Student: Which surface of the Pseudomonas phage tail assembly protein does this nanobody cover?

Target: MPSWLSVTTDQAVVTLTCPSEINGVSVDKLPLRSPTVGDVRAANRDAAGDAEQRELVLFASLAGAPIADLEGLKLVDFNRLQAGYFRMDQDDGI

Starting nanobody: QVQLQESGGGLVQAGGSLRLSCAASGHTFSIKVIGWFRQAPGKEREFVGAILRSEGLTSYADSVKDRFTISRDNAKNTVYLEMNNLKPEDTAVYYCAAMLYLAGSIRRPSEYDYWGQGTQVTVSS

The predicted pose of the binder on its target:
């Protein structure tokens, strides 16, 4: 487990390499809640078959932030979010 | 477009080891996850393990945990599946697959966009 990643059953908390503005607040950590079936289905509907858009919609929902705020992250910090998601997907139970 | 080529399959005695390779070519920059799956005759394709390309994090099916290891060589655009302490029930065609966007379960074959042709692994008793 990398030092910048903390995963529990309910969420993954990612430490950012650079403080970023999320929901109008400068943060150095960004939590992603554990996805539900409903989250994935909602992202599918909103993305209209575009897998890249589906990823962004899903991550924005899990972070509780607008897509524009995620697009403002440094690429290395977005990769850290992907690592958090990957780790939470150890056993989806379905 | 992405192309995947598995290699390294063959016949091995129970308790033995094999290392499979998954060589990627084409637009490999877009690949986020490489997954390994296997399919025995008459069965559905089964998740074996996956690696997140950017960070090198790995995840494994419980049935292979502690026996199989996934690693990468980014310079060669190649992912490896090292299989140790092989059992006859590990006999299957092994596939690697590429996921371009993390928008579903890494354990589900339907979430992977590109697939290799497969390599046979046979474990004799």
């Amino acid at each position: 487990m990398p030092s910048w990643l903390s995963v529990t059953t309910d969420q993954a908390v990612v430490t950012l390499t650079c403080p970023s503005e999320i929901n109008g607040v400068s943060v150095d950590k960004l939590p992603l809640r554990s996805p539900t079936v409903g989250d994935v289905r909602a992202a599918n509907r909103d993305a209209a078959g575009d897998a890249e858009q589906r990823e962004l919609v899903l991550f924005a929902s899990l972070a509780g932030a607008p897509i524009a705020d995620l697009e403002g992250l440094k690429l290395v910090d977005f990769n850290r979010l992907q690592a958090g998601y990957f780790r939470m997907d150890q056993d989806d139970g379905i | 477009q992405v192309q995947l080529q598995e290699s390294g399959g063959g016949l091995v005695q129970a308790g033995g080891s094999l290392r499979l390779s998954c060589a990627a070519s084409g637009h490999t920059f877009s690949i986020k996850v490489i997954g390994w799956f296997r399919q025995a005759p008459g069965k559905e394709r089964e998740f074996v393990g996956a690696i997140l390309r950017s960070e090198g994090l790995t995840s494994y099916a419980d049935s292979v945990k502690d026996r199989f290891t996934i690693s990468r060589d980014n310079a060669k655009n190649t992912v490896y599946l090292e299989m140790n302490n092989l059992k006859p029930e590990d006999t299957a065609v092994y596939y690697c697959a590429a996921m371009l966007y993390l928008a579903g379960s890494i354990r589900r074959p339907s979430e992977y966009d590109y697939w290799g042709q497969g390599t046979q692994v046979t474990v004799s008793s």

Tutor: A mostly helical one. The binder's CDR2 lies over target W4, A83 and F86, while CDR3 reaches target R54, E55, Y85 and D89. Numbering runs sequentially along each chain, not by an antibody scheme. Every structure and outcome here is computed rather than measured.

Student: Call the best design so far the template. After S105D and I106T, how well does this binder bind?

Tutor: Less well than before, by prediction. Binder S105 hydrogen-bonds to target D89, whereas aspartate puts a like charge beside it. Binder T106 adds hydrogen bonds to target D89 and Q90, but repulsion may outweigh them.

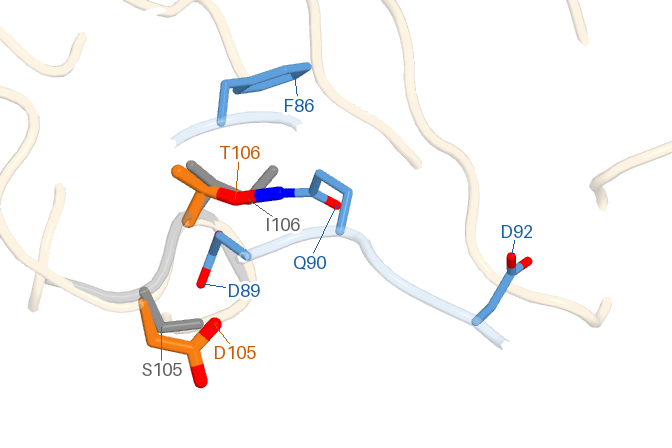
S105D and I106T near target F86, D89 and Q90, with old side chains gray, new ones orange and target residues blue. Here and below, any dashes link polar atoms that lie close in one sampled model; the description keeps to bonds found in a majority of the models.

Student: Would binder replacement E55D hurt its grip?

Tutor: Yes, predicted binding weakens. The glutamate rests against target W4, and aspartate, one carbon shorter, only grazes it.

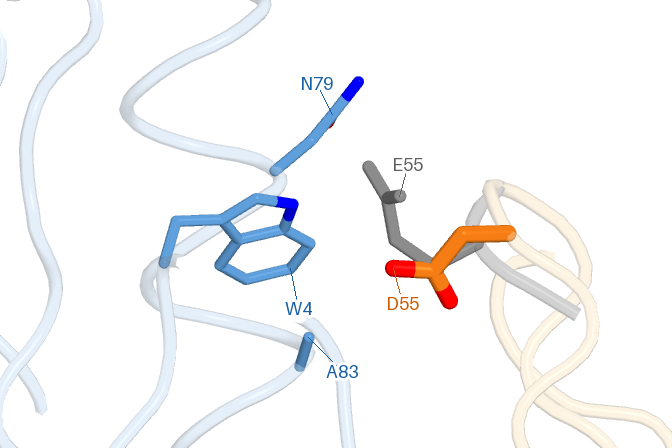
E55D near target W4, N79 and A83.

Student: Do L57Y and S59D leave binding unchanged?

Tutor: No, modelled binding falls sharply. Tyrosine keeps leucine's partners, and aspartate still meets target F86, although a charge may sit poorly against that ring. Binder A50 also loses target F86, and binder S105 its bond to target D89. Either replacement could be responsible.

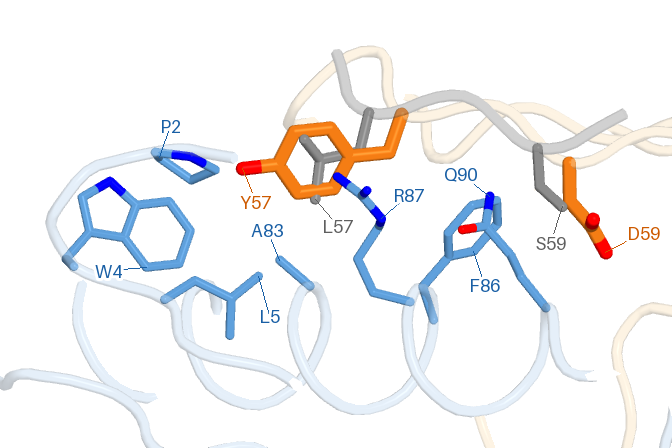
L57Y and S59D near target P2, F86, R87 and Q90.

Student: Is it true that I51L with L57M would impair recognition?

Tutor: Not true; recognition is predicted to improve, and this mutant becomes the template. Binder position 51 only brushes target F86 either way. Methionine keeps target P2, A83 and F86 but loses R87. Its flexibility may suit this nonpolar patch, though the contacts don't explain the gain.

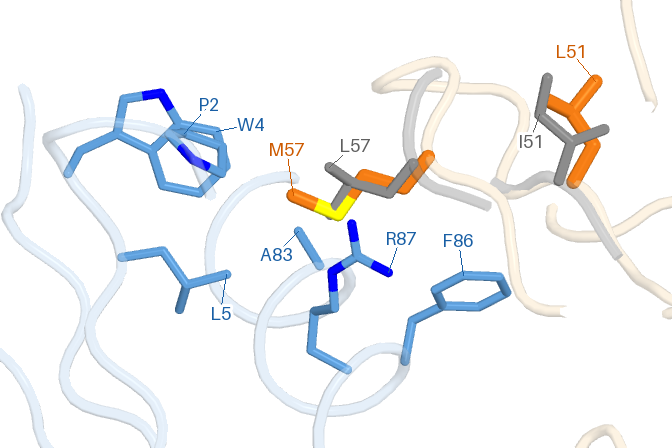
I51L and L57M near target P2, A83 and F86.

Student: Is the S59A, Y101F mutant better, worse or the same as the template?

Tutor: About the same in predicted binding, so neither is kept. Alanine still touches target F86, and phenylalanine retains target A51, E52 and E55, suggesting both hydroxyls are dispensable here.

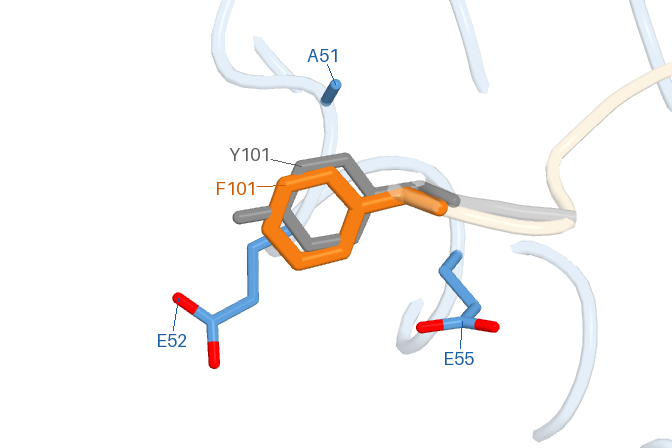
Y101F beside target A51, E52 and E55.

Student: How well does the binder do after E55F and R107T?

Tutor: It is expected to bind less well. Phenylalanine keeps target W4 and adds N79, R80 and A83. However, threonine gives up arginine's salt bridge to target D91 and hydrogen bond to the target Q90 backbone, which may cost more than the ring gains.

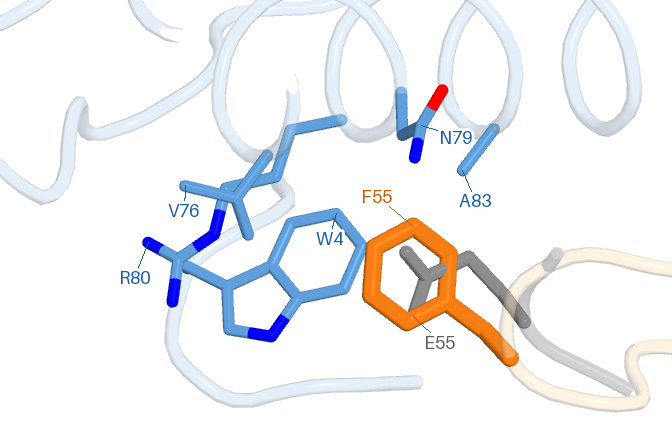
E55F among target W4, N79, R80 and A83.

Student: Would E55K with G104I hurt the grip?

Tutor: Yes, predicted binding weakens greatly. Lysine still touches target W4 but brings positive charge near target R80. Isoleucine meets target V40 and loses glycine's backbone hydrogen bond to target Y85, which binder A103 takes over. Repulsion, added bulk or both could matter.

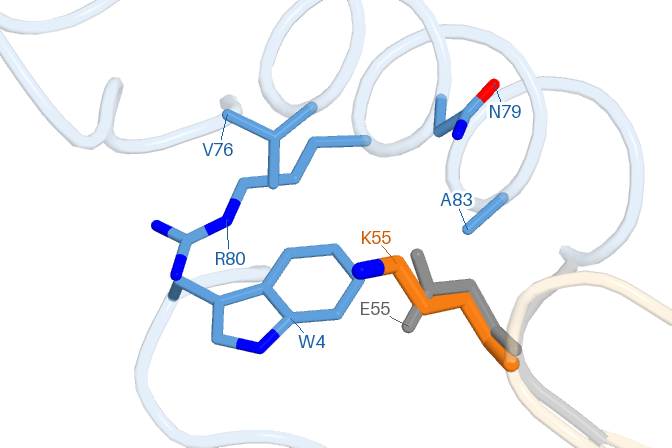
E55K near target W4, N79 and R80.

Student: Is binding unchanged by K32H and S105N?

Tutor: No, computed binding drops steeply. Histidine hydrogen-bonds to target E55 and Q82, where lysine simply leans on Q82. Asparagine trades serine's hydrogen bond to target D89 for contact with Q90, and binder R107 loses its salt bridge. The new bonds apparently cannot offset those losses.

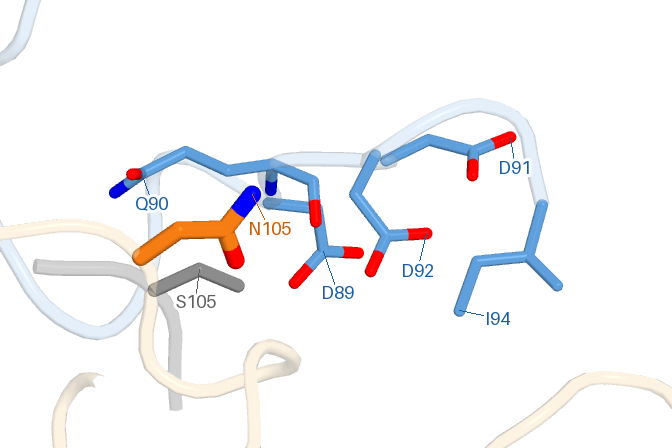
S105N near target D89, Q90 and D91.

Student: Y101H with I106T would impair recognition. True?

Tutor: Not true; modelled recognition improves, and both join the template. Histidine contacts target A51 and R54, where tyrosine covers A51, E52 and E55. Threonine preserves isoleucine's contacts with target F86 and D89 and adds a hydrogen bond to D89, plausibly suiting a boundary between nonpolar and charged surface. Neither earns the credit alone, but S105D now looks the likelier cause of the earlier loss.

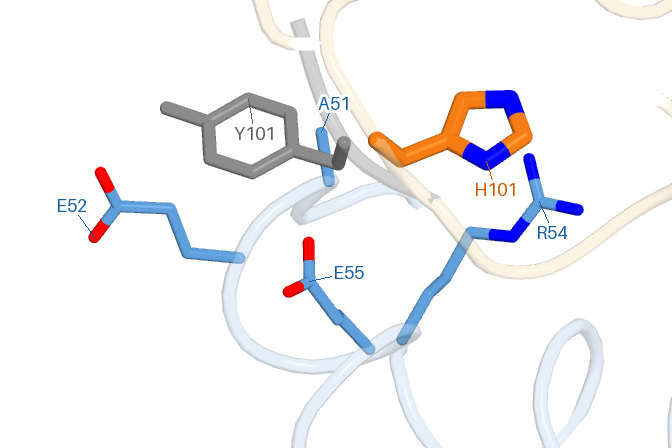
Y101H beside target A51, R54 and E55.

Student: Is S105E better, worse or the same for binding?

Tutor: Worse, by prediction. Serine hydrogen-bonds to target D89 and touches I94, whereas glutamate loses both interactions and scarcely meets D89. As with aspartate, an acid seems ill suited beside another acid.

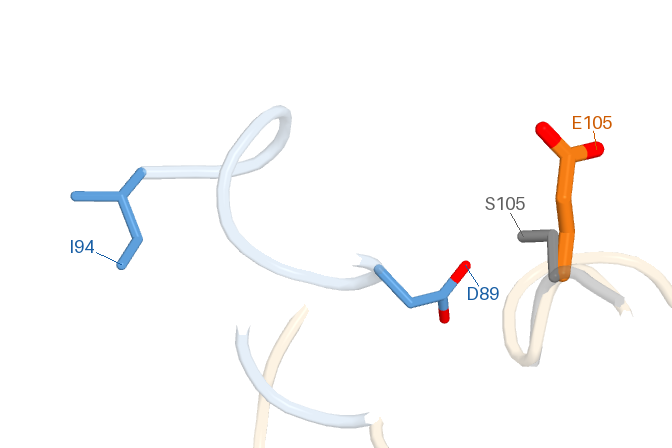
S105E near target D89 and I94.

Student: After L102A, how well does it bind?

Tutor: Better than before in the prediction, so A102 enters the template. Alanine gives up leucine's packing against target E55 and Y85, but keeps Q82 and the backbone hydrogen bond to target E55. Binder H101 now touches that glutamate, so a smaller side chain may let the loop settle.

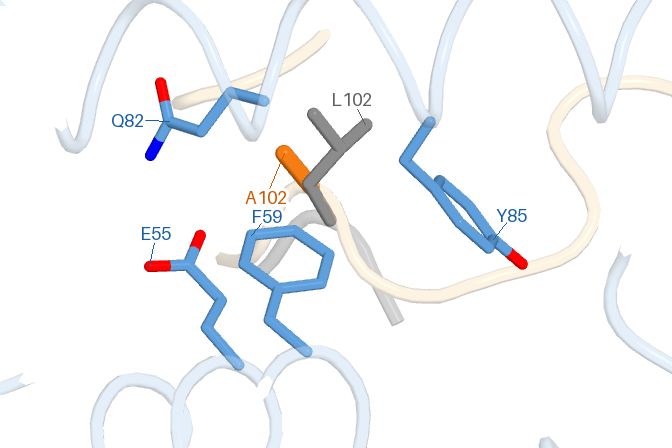
L102A near target E55, Q82 and Y85.

Student: Would E55Y with A103L loosen the grip?

Tutor: Yes, predicted binding is far weaker, and the binder has no reliable placement. In the template, binder E55 touches target W4, N79 and A83, while binder A103 nestles against target R54, E55 and L58. Leucine might overfill that space, but there are no dependable new contacts to check.

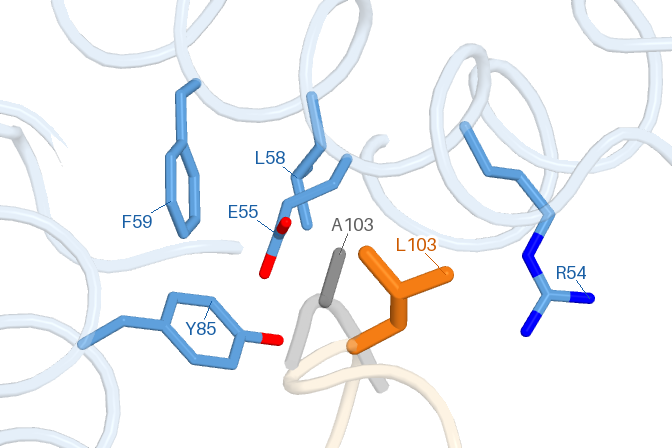
A103L with target R54, E55 and L58.

Student: Do E55T and R108F leave binding unchanged?

Tutor: Yes, expected binding is about level, and the template stays. Threonine keeps target N79 and A83 but loses W4, so losing W4 may not fully explain E55D. Binder R108 only skims target I94, and phenylalanine finds no lasting partner.

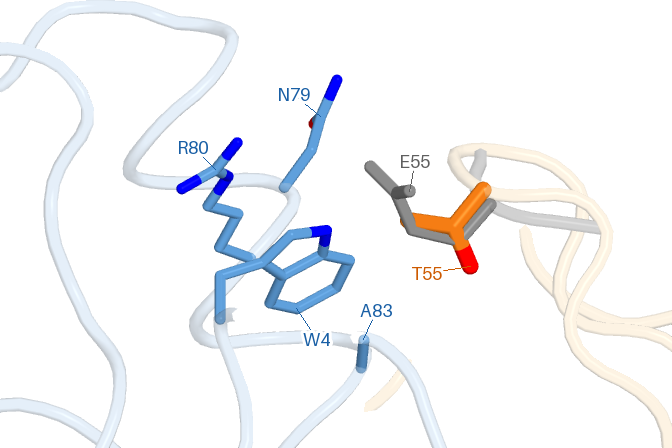
E55T near target W4, N79 and A83.

Student: Is it true that M57S would impair recognition?

Tutor: True, predicted recognition suffers badly. Methionine spans target P2, A83, F86 and R87, while serine reaches only F86. Binder T58 also loses its backbone bond to target R87. A small polar group probably leaves too much of this patch uncovered.

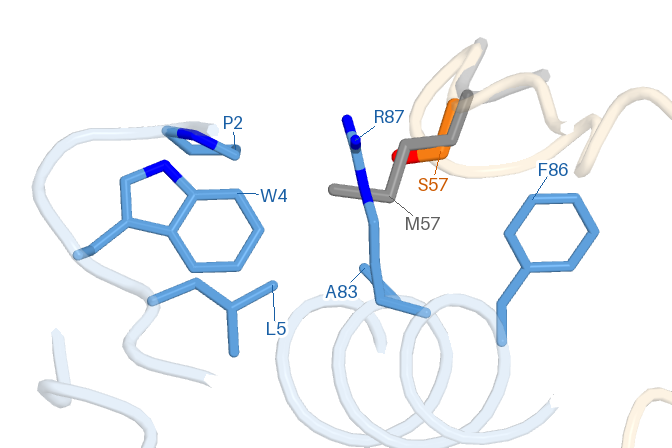
M57S near target P2, A83, F86 and R87.

Student: Is L52F with S105G better, worse or the same as the template?

Tutor: Far worse in computed binding, with no trustworthy arrangement of the complex. Binder L52 sits against target Q82, A83 and F86, while binder S105 by now makes only faint contact. Phenylalanine might crowd the helix, or glycine loosen the loop, but both ideas are conjecture.

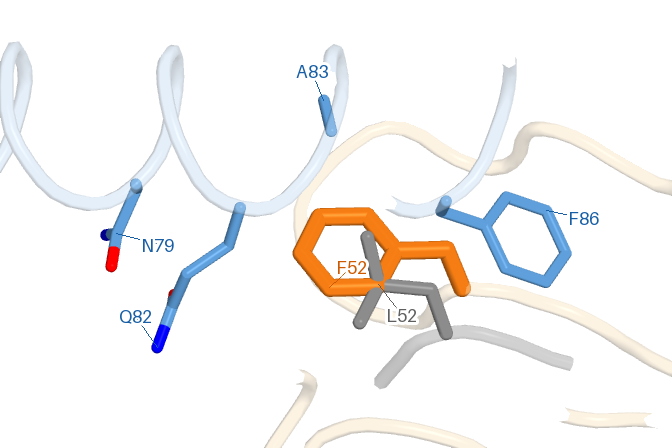
L52F with target Q82, A83 and F86.

Student: How well does it bind after G104F?

Tutor: Much less well, by prediction. The backbone bond to target Y85 survives and the ring adds target V40 and R54, but CDR2 loses contacts with target Q82 and N79. Bulk here may shift the binder, which would also fit the G104I mutant.

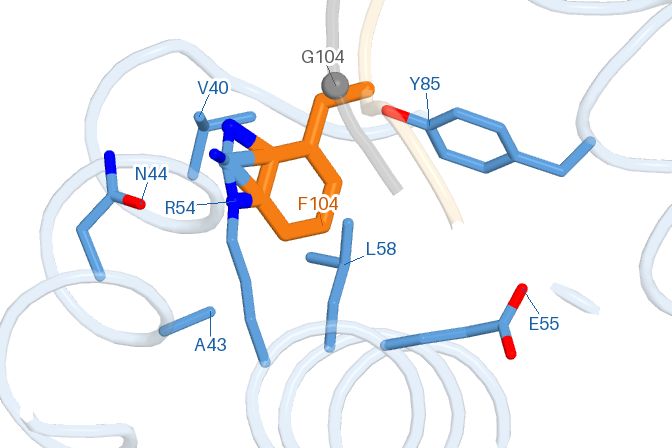
G104F near target V40, R54 and Y85.

Student: Which design comes out best overall?

Tutor: The one carrying I51L, L57M, Y101H, L102A and I106T. It is predicted to bind far better than the start, with a confidently modelled interface.

Final nanobody: QVQLQESGGGLVQAGGSLRLSCAASGHTFSIKVIGWFRQAPGKEREFVGALLRSEGMTSYADSVKDRFTISRDNAKNTVYLEMNNLKPEDTAVYYCAAMLHAAGSTRRPSEYDYWGQGTQVTVSS

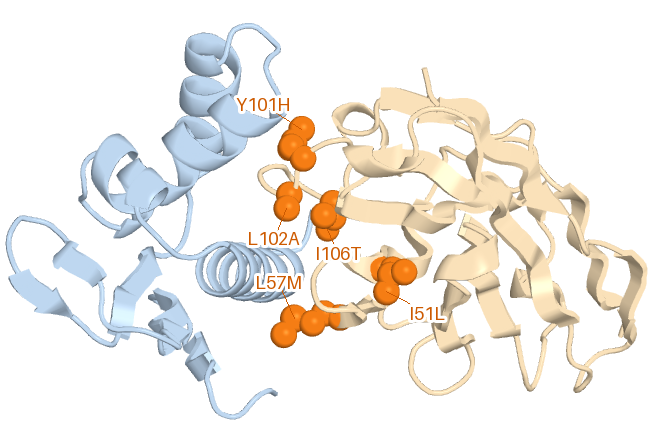
The whole final complex, with the target pale blue, the binder pale orange and side chains that differ from the start as orange spheres.

Student: What does this target want from a binder?

Tutor: The predictions favor nonpolar cover over target A83 and F86, supplied by binder L52 and a long, flexible M57. In CDR3 they favor small residues: binder A102, A103 and G104 make backbone hydrogen bonds to target E55, R54 and Y85, respectively. Binder H101 and T106, favored as a pair, add hydrogen bonds to target R54 and D89, while binder K32 and E111 form salt bridges with target E55 and R54.

They disfavor shrinking binder position 57 to serine, adding bulk at 104, placing an acid at 105 and putting aspartate at 55. Larger residues at binder 52 and 103 are also suspect, although that evidence comes only from paired replacements.